The target is an acylphosphatase from Bacillota, a small enzyme that hydrolyzes acyl phosphates. The site spans a helix, the loop after it and neighboring strands, mixing acidic side chains with aromatic and aliphatic ones.

Target sequence: MERRKYLFKGRVQGVGFRFRCFSIANELKLTGFVKNEYDGSVSMEVQGEGMIIERMIEKLYQQPFIEIEQIHYHLLNIKENEKSFEIRY

The binder is an antibody Fv, numbered sequentially along each chain, and it starts as: VH: QVQLVQSGAEVKKPGASVKVSCKASGYTFTFPIMHWVRQAPGQGLEWMGYINLLTGRAKYNEKFKGKATMTSDTSASTAYMELSSLRSDDTAVYYCARFTQRGLNDGDYWGQGTTVTVSS VL: DIVMTQSPSTLSASVGDRVTITCKASQSINEDLAWYQQKPGKAPKLLISDADTLASGVPSRFSGSGSGTEFTLTISSLQPDDFATYFCQQYKDTPYTFGQGTKLEIK

Structure prediction before any mutation:
Amino acid sequence: MERRKYLFKGRVQGVGFRFRCFSIANELKLTGFVKNEYDGSVSMEVQGEGMIIERMIEKLYQQPFIEIEQIHYHLLNIKENEKSFEIRY
Amino acid sequence: QVQLVQSGAEVKKPGASVKVSCKASGYTFTFPIMHWVRQAPGQGLEWMGYINLLTGRAKYNEKFKGKATMTSDTSASTAYMELSSLRSDDTAVYYCARFTQRGLNDGDYWGQGTTVTVSS
Amino acid sequence: DIVMTQSPSTLSASVGDRVTITCKASQSINEDLAWYQQKPGKAPKLLISDADTLASGVPSRFSGSGSGTEFTLTISSLQPDDFATYFCQQYKDTPYTFGQGTKLEIK
Repeated sequence: MERRKYLFKGRVQGVGFRFRCFSIANELKLTGFVKNEYDGSVSMEVQGEGMIIERMIEKLYQQPFIEIEQIHYHLLNIKENEKSFEIRY
Repeated sequence: QVQLVQSGAEVKKPGASVKVSCKASGYTFTFPIMHWVRQAPGQGLEWMGYINLLTGRAKYNEKFKGKATMTSDTSASTAYMELSSLRSDDTAVYYCARFTQRGLNDGDYWGQGTTVTVSS
Repeated sequence: DIVMTQSPSTLSASVGDRVTITCKASQSINEDLAWYQQKPGKAPKLLISDADTLASGVPSRFSGSGSGTEFTLTISSLQPDDFATYFCQQYKDTPYTFGQGTKLEIK
């Protein structure tokens, strides 16, 4: 169980990326949130088993119309009692 | 551990084409972006573009559009770069590379380079 | 395109010297800068990412600093293995671009 903060750069805004994150995270039973950043990047906090988080990232690279050019992440402290993955605005 | 092994050196005449391969092993599809970088003799490094090994989609440095075509064989974990209408100024070492991912500090991985020589 | 300008182009130094190489960007690249070492006939090797983060396995005599448009690579005490060519690279925006290189030679 770990929590990661990701930053995604590339063709990631205006292409349904946040919805894909939401859909995939809920399919994989991961919790957290995703939001657009003003510089055109997308940030995501995601929590779950590290191998399952890696599977989410693999699925995101394959999504139509989305092109992730760079990803960056660091670990965060676990957030207790988080039960959902949300899109934040 | 990621390892990138490229095809051997090529000598070509002007007007010909060449296809360089880059086979990845130990490569995770979590980071499927493969970059191509060239270095002409005695010169610096130039980023040519990348290809997504999972989807086959490529992004090119505008300078190399029409010169380079990047493709992939996902089942073989292999990237290809084809150079067309070769000229003598296409003589260079061509590298494939996986650039480091921030936050993981896992380093970068480069192929050994493929020398392409274009001469009459 | 973001132009990366390195200085000096060539640097002569002795084992044990402290050396500094500078890289300037034509516009802000935040901290999205890497330093590479390249020896003749070899692929580049990553030394520093994110302007100041030492890559795994790289000796601590290497350090990086800077933000925005000006960046430095410092080698605190040169070793024989450090004579090579050094490149900076920005990865804030495509096309990614490299500095012209700095050749570090034995005096």

All structures and binding effects here are model predictions, and none is an experimental finding. Each round changes the working design, meaning the best one so far, and is compared with it.

## Round 1

Q: Are heavy-chain p.Pro32Ile and p.Tyr50Asn, with light-chain p.Tyr91Asn, likely to harm binding?

A: Yes, they are predicted to be very harmful. At the start, heavy-chain Pro32 rests on target Tyr61, heavy-chain Tyr50 lies against and hydrogen-bonds to target Glu69, and the backbone of light-chain Tyr91 hydrogen-bonds to target Gln70. The variant cannot be placed reliably on the target, and no single change can be blamed.

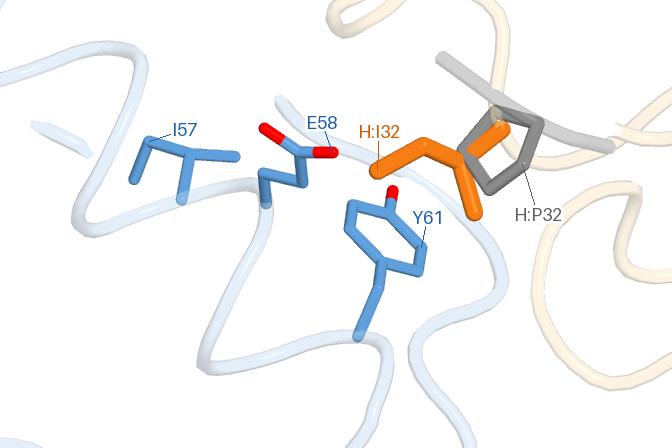
Heavy-chain p.Pro32Ile near target Ile57, Glu58 and Tyr61, with the old side chain gray, the new one orange and target residues blue. Only one of the repeated predictions is pictured each time, with dashes for its possible hydrogen bonds; the description keeps to bonds found in a majority of the models.

## Round 2

Q: Is the light-chain p.Asp32Glu variant a weaker or stronger partner for the target?

A: Weaker, the prediction says. Asp32 forms a salt bridge with target Lys9. Glutamate keeps the charge but is one carbon longer, so reach may matter, though the variant has no dependable structure to confirm it.

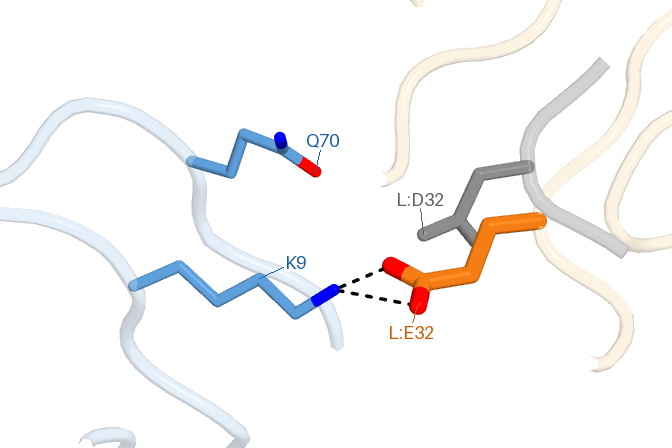
Light-chain p.Asp32Glu beside target Lys9 and Gln70.

## Round 3

Q: Does the heavy-chain p.Leu104Glu variant bind more tightly than the working design?

A: No, it is predicted to bind far less tightly. Leu104, in CDR-H3, lies against target Tyr73. Where glutamate would sit is uncertain, but a carboxylate is probably a poor substitute for a greasy side chain on that ring.

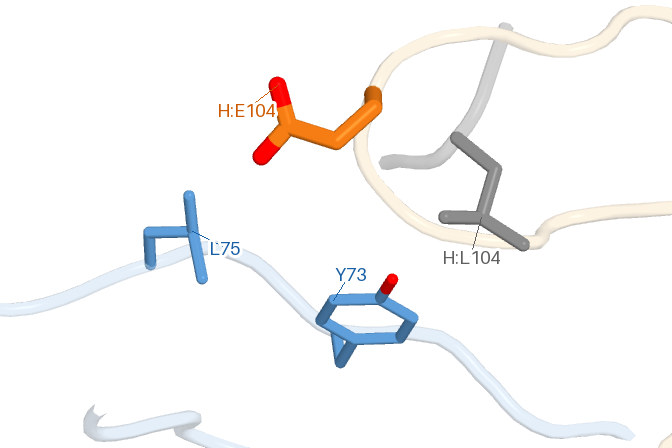
Heavy-chain p.Leu104Glu with target Tyr73 and Leu75.

## Round 4

Q: Is light-chain p.Tyr96Asp likely to be harmful to binding?

A: Yes, a large loss is expected. Tyr96 hydrogen-bonds to target Gln70. The variant's placement is unresolved, but aspartate may fall short of that partner while bringing negative charge near target Glu69.

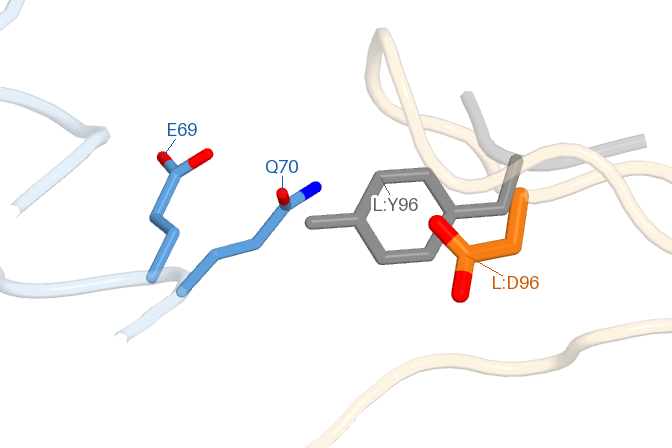
Light-chain p.Tyr96Asp near target Glu69 and Gln70.

## Round 5

Q: Do heavy-chain p.Phe29Lys, p.Asn52Asp and p.Leu104Tyr make a weaker or stronger partner?

A: Much weaker, as modelled. Beforehand, Phe29 leans on target Glu58, Asn52 grazes target Tyr61 and Glu67, and Leu104 meets target Tyr73. No trustworthy arrangement emerges for the variant, and this round alone cannot separate the changes.

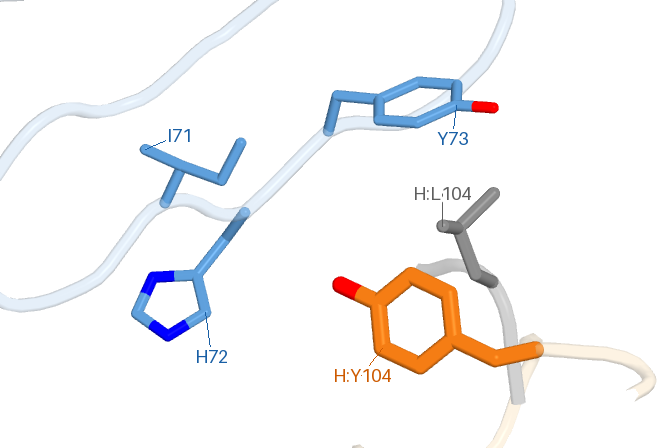
Heavy-chain p.Leu104Tyr, laid onto the earlier design's pose, with target Ile71, His72 and Tyr73.

## Round 6

Q: With heavy-chain p.Phe29Lys alone, does the antibody bind more tightly?

A: Yes, more tightly in the prediction. Phenylalanine only rests against Glu58 on the target helix. Lysine keeps that packing and adds a salt bridge to the same residue, which plausibly explains the gain. The loss in round 5 therefore seems to involve one or both of the other changes. Lys29 joins the working design.

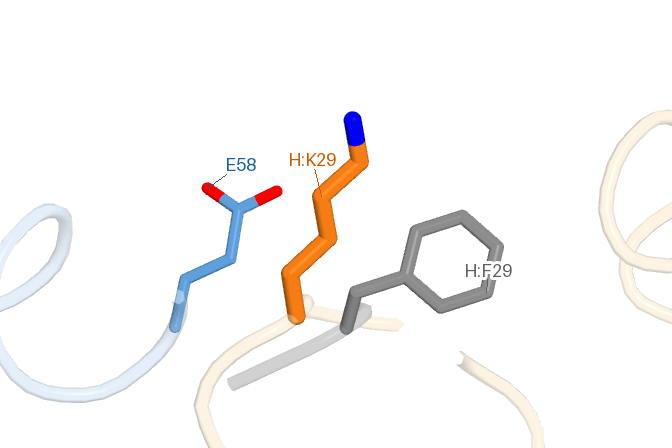
Heavy-chain p.Phe29Lys next to target Glu58.

## Round 7

Q: Is heavy-chain p.Pro32Leu likely to hurt binding?

A: Yes, the predicted harm is large. Pro32 sits against target Tyr61, and the leucine variant finds no convincing fit. Isoleucine here was also part of a large loss, so proline's compact ring may suit the space or hold CDR-H1 in shape.

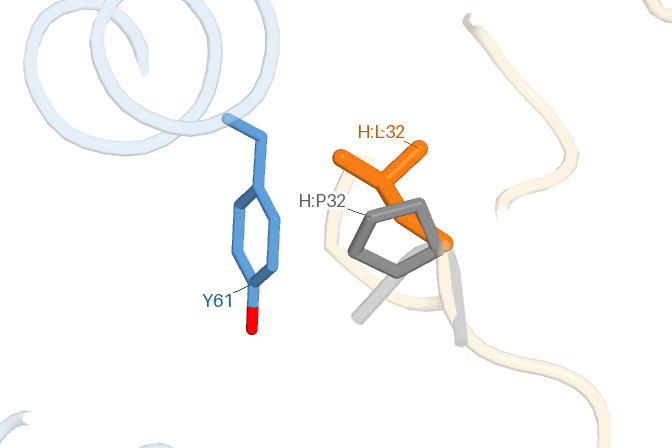
Heavy-chain p.Pro32Leu, overlaid on the earlier design's pose, beside target Tyr61.

## Round 8

Q: Is the variant with heavy-chain p.Thr30Val, p.Ile33Leu and p.Thr100Arg a weaker or stronger partner?

A: Stronger, by the model's account. Val30 nestles against target Glu54 and Ile57 as threonine does, with a methyl replacing the hydroxyl. Position 33 shifts its packing from target Tyr61 to Glu69, and Arg100 brushes target His72, where threonine has no lasting contact.

Elsewhere, heavy-chain Arg57 and Gln101 gain hydrogen bonds to the target backbone at Tyr61 and Ile71 respectively, and heavy-chain Leu104 reaches target Ile71. The benefit may come from this broader settling, and no one change can claim it. All three carry forward.

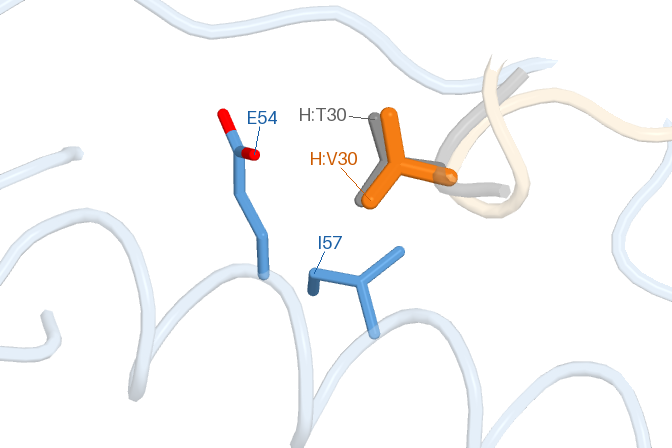
Heavy-chain p.Thr30Val with target Glu54 and Ile57.

## Round 9

Q: Does the heavy-chain p.Phe31Tyr variant hold the target more tightly than the working design?

A: Yes, tighter binding is predicted. Both rings lie on target Ile71. Heavy-chain Gln101 gains packing on that residue as heavy-chain Leu104 loses it, and heavy-chain Arg57 gives up its bond to the target Tyr61 backbone. The new hydroxyl has no evident partner, so the contacts do not clearly explain the gain. Tyr31 is kept.

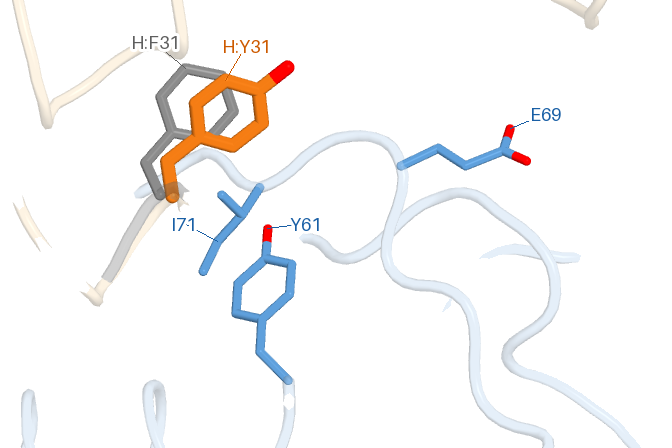
Heavy-chain p.Phe31Tyr among target Tyr61, Glu69 and Ile71.

## Round 10

Q: Are heavy-chain p.Asn52Ile and p.Leu104Ile, plus light-chain p.Asp32Leu, likely to harm binding?

A: Yes, severely, according to the prediction. Heavy-chain Asn52 by now hydrogen-bonds to the backbone of target Tyr61, which isoleucine's side chain cannot do. Light-chain Leu32 only skims target Lys9, forfeiting the salt bridge, while heavy-chain Ile104 still meets target Tyr73. Hydrogen bonds appear from the heavy-chain Val30 backbone to target Tyr61 and from light-chain Tyr96 to target Glu69, but apparently do not compensate.

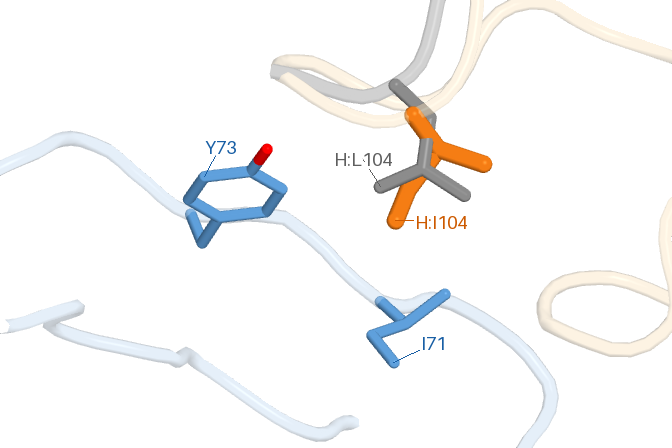
Heavy-chain p.Leu104Ile near target Ile71 and Tyr73.

## Round 11

Q: Is the heavy-chain p.Tyr31Asn variant a weaker or stronger partner?

A: Far weaker, the model suggests. The small amide leaves target Ile71 and only grazes target Tyr61. Heavy-chain Leu33 slips off target Tyr61, and heavy-chain Gln101 loses its bond to the target Ile71 backbone and its packing on His72. Heavy-chain Tyr50 and Asn52 pick up target Glu67, and Gln101 bonds to target Tyr61 instead. The aromatic ring seems to brace its neighbors as well as cover a hydrophobic spot.

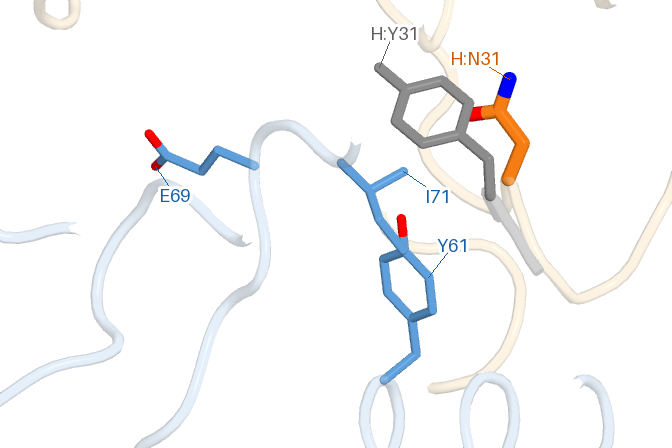
Heavy-chain p.Tyr31Asn with target Tyr61, Glu69 and Ile71.

## Round 12

Q: Does heavy-chain p.Asn52Ile on its own give tighter binding?

A: No, the computed binding is less tight. Asparagine's hydrogen bond to the target Tyr61 backbone disappears, and isoleucine finds no stable contact. Heavy-chain Arg57 gains a bond to that backbone, apparently without making up the difference. The drop is smaller than in round 10, suggesting that the other changes there add to the cost.

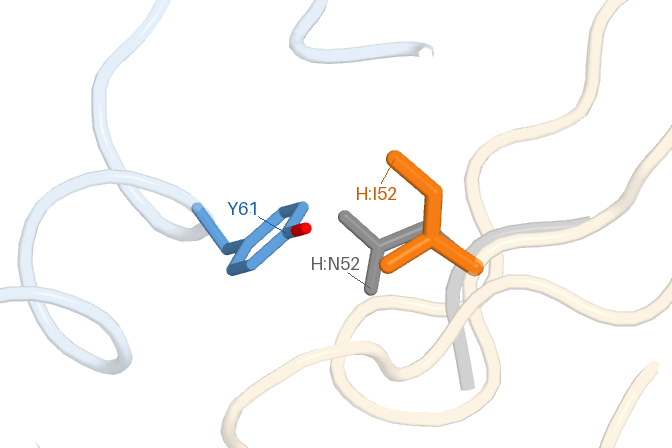
Heavy-chain p.Asn52Ile beside target Tyr61.

## Round 13

Q: Is heavy-chain p.Tyr50His likely to be harmful to binding?

A: No, it is predicted to be about neutral. Histidine, another polar ring, reproduces tyrosine's packing and hydrogen bond with target Glu69. Light-chain Tyr91 gains packing on target Gln70 and light-chain Tyr96 bonds to target Glu69, while heavy-chain Leu33 loses target Tyr61. With no clear gain, the working design keeps Tyr50.

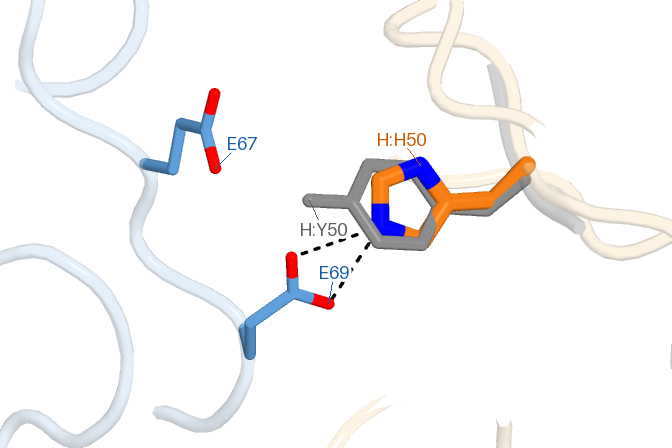
Heavy-chain p.Tyr50His near target Glu67 and Glu69.

## Round 14

Q: Do heavy-chain p.Val30Trp and p.Tyr50Asn, with light-chain p.Tyr96Lys, make a weaker or stronger partner?

A: A much weaker one is predicted. Trp30 touches target Glu54 and Ile57 as valine does, but Asn50 loses tyrosine's hold on target Glu69. Light-chain position 96 goes from brushing target Glu69 and Gln70 to brushing only Glu69.

Light-chain Tyr91 gains packing on target Gln70, but heavy-chain Lys29 loses its salt bridge, and heavy-chain Leu33 and Gln101 come off target Tyr61 and His72 respectively. Bulk at position 30 and the missing ring at 50 are both plausible causes, though neither is isolated.

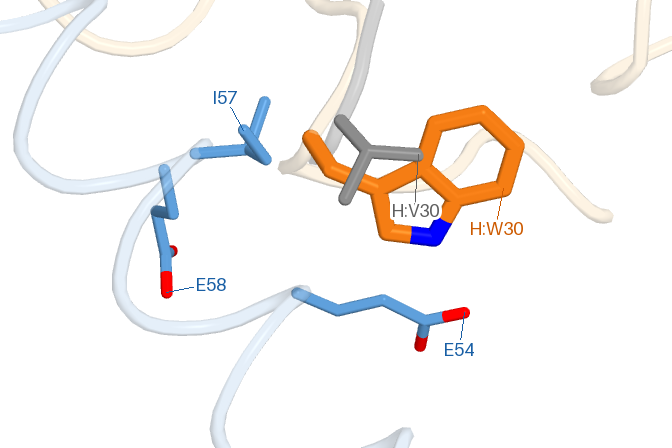
Heavy-chain p.Val30Trp with target Glu54, Ile57 and Glu58.

## Round 15

Q: Does the variant with heavy-chain p.Lys29Gln, p.Lys59Gly and p.Arg100Gly bind more tightly?

A: No, far less tightly in the model. In the working design, Lys29 pairs with target Glu58, Lys59 forms salt bridges with target Glu67 and Glu69, and Arg100 just reaches target His72. The variant cannot be positioned with confidence. Stripping positive charge from a binder facing acidic residues is a likely cause, and the glycines may also loosen the loops.

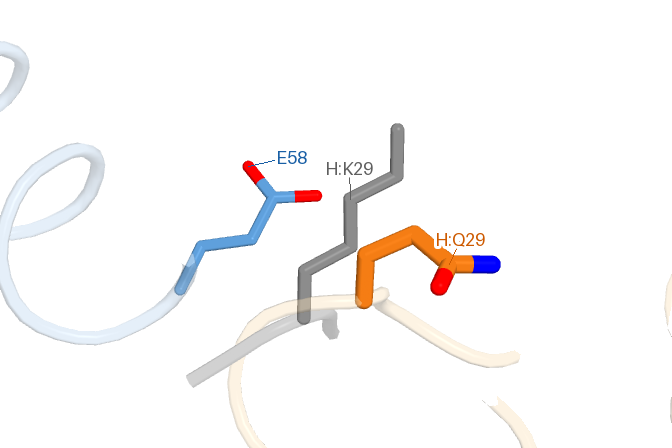
Heavy-chain p.Lys29Gln next to target Glu58.

## Round 16

Q: Is heavy-chain p.Tyr31Arg likely to damage binding?

A: Yes, heavy damage is expected. Arginine abandons target Ile71 and settles on nothing else. As with asparagine, heavy-chain Leu33 loses target Tyr61, and heavy-chain Gln101 loses its hydrogen bond to target Ile71 and its packing on His72, although heavy-chain Tyr50 and Asn52 gain target Glu67. Even near an acidic patch, charge seems no replacement for this ring.

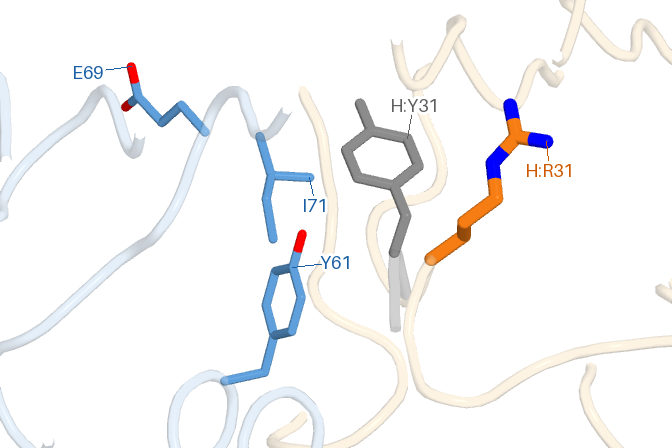
Heavy-chain p.Tyr31Arg among target Tyr61, Glu69 and Ile71.

## Round 17

Q: Is the variant with heavy-chain p.Val30Arg and p.Arg57His, plus light-chain p.Thr94Asn, a weaker or stronger partner?

A: Weaker, as computed. Heavy-chain Arg30 forms a salt bridge with target Glu54, but loses valine's contact with target Ile57 and approaches the like charge of target Arg4. Heavy-chain His57 trades arginine's hydrogen bond to the target Gln63 backbone for one to target Glu67.

Light-chain position 94 only skims target Glu69 either way, while light-chain Tyr91 and Tyr96 gain contacts with target Gln70 and Glu69 respectively. Repulsion and lost packing may outweigh these additions, but the changes are not tested separately.

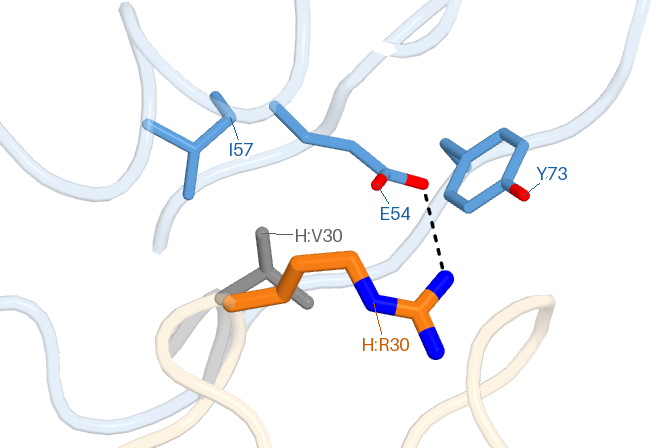
Heavy-chain p.Val30Arg near target Glu54, Ile57 and Tyr73.

## The final design

The best design is the one from round 9, predicted to bind far better than the start. It carries heavy-chain p.Phe29Lys, p.Thr30Val, p.Phe31Tyr, p.Ile33Leu and p.Thr100Arg, with the light chain unchanged.

Final sequence: VH: QVQLVQSGAEVKKPGASVKVSCKASGYTKVYPLMHWVRQAPGQGLEWMGYINLLTGRAKYNEKFKGKATMTSDTSASTAYMELSSLRSDDTAVYYCARFRQRGLNDGDYWGQGTTVTVSS VL: DIVMTQSPSTLSASVGDRVTITCKASQSINEDLAWYQQKPGKAPKLLISDADTLASGVPSRFSGSGSGTEFTLTISSLQPDDFATYFCQQYKDTPYTFGQGTKLEIK

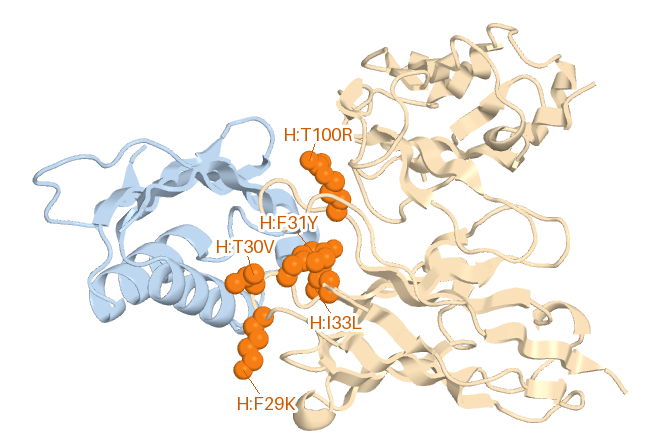
The whole final complex, with the target pale blue, the binder pale orange and side chains that differ from the start as orange spheres.

## What this target wants

The predictions favor well-placed opposite charges: heavy-chain Lys29 facing target Glu58, heavy-chain Lys59 by target Glu67 and Glu69, and the short light-chain Asp32 at target Lys9.

They also favor snug packing from CDR-H1. That means an aromatic ring, preferably tyrosine, at heavy-chain position 31 over target Ile71, and proline at 32 against target Tyr61. Heavy-chain Val30 on target Glu54 and Ile57, and Leu33 on target Tyr61 and Glu69, fit this picture, though their benefit is seen only together with Arg100.

Elsewhere in the heavy chain, the models prefer a hydrogen-bonding ring, tyrosine or histidine, at 50 for target Glu69, and asparagine at 52 for the target Tyr61 backbone. CDR-H3 runs along the target strand from Ile71 to Tyr73, held by hydrogen bonds involving the backbone and by the nonpolar heavy-chain Leu104.

The predictions argue against acidic side chains at heavy-chain 104 or light-chain 96, a longer acid at light-chain 32, and losing the ring at heavy-chain 31 or the proline at heavy-chain 32. Large side chains at heavy-chain 30 also look unpromising, though that evidence comes only from combined changes.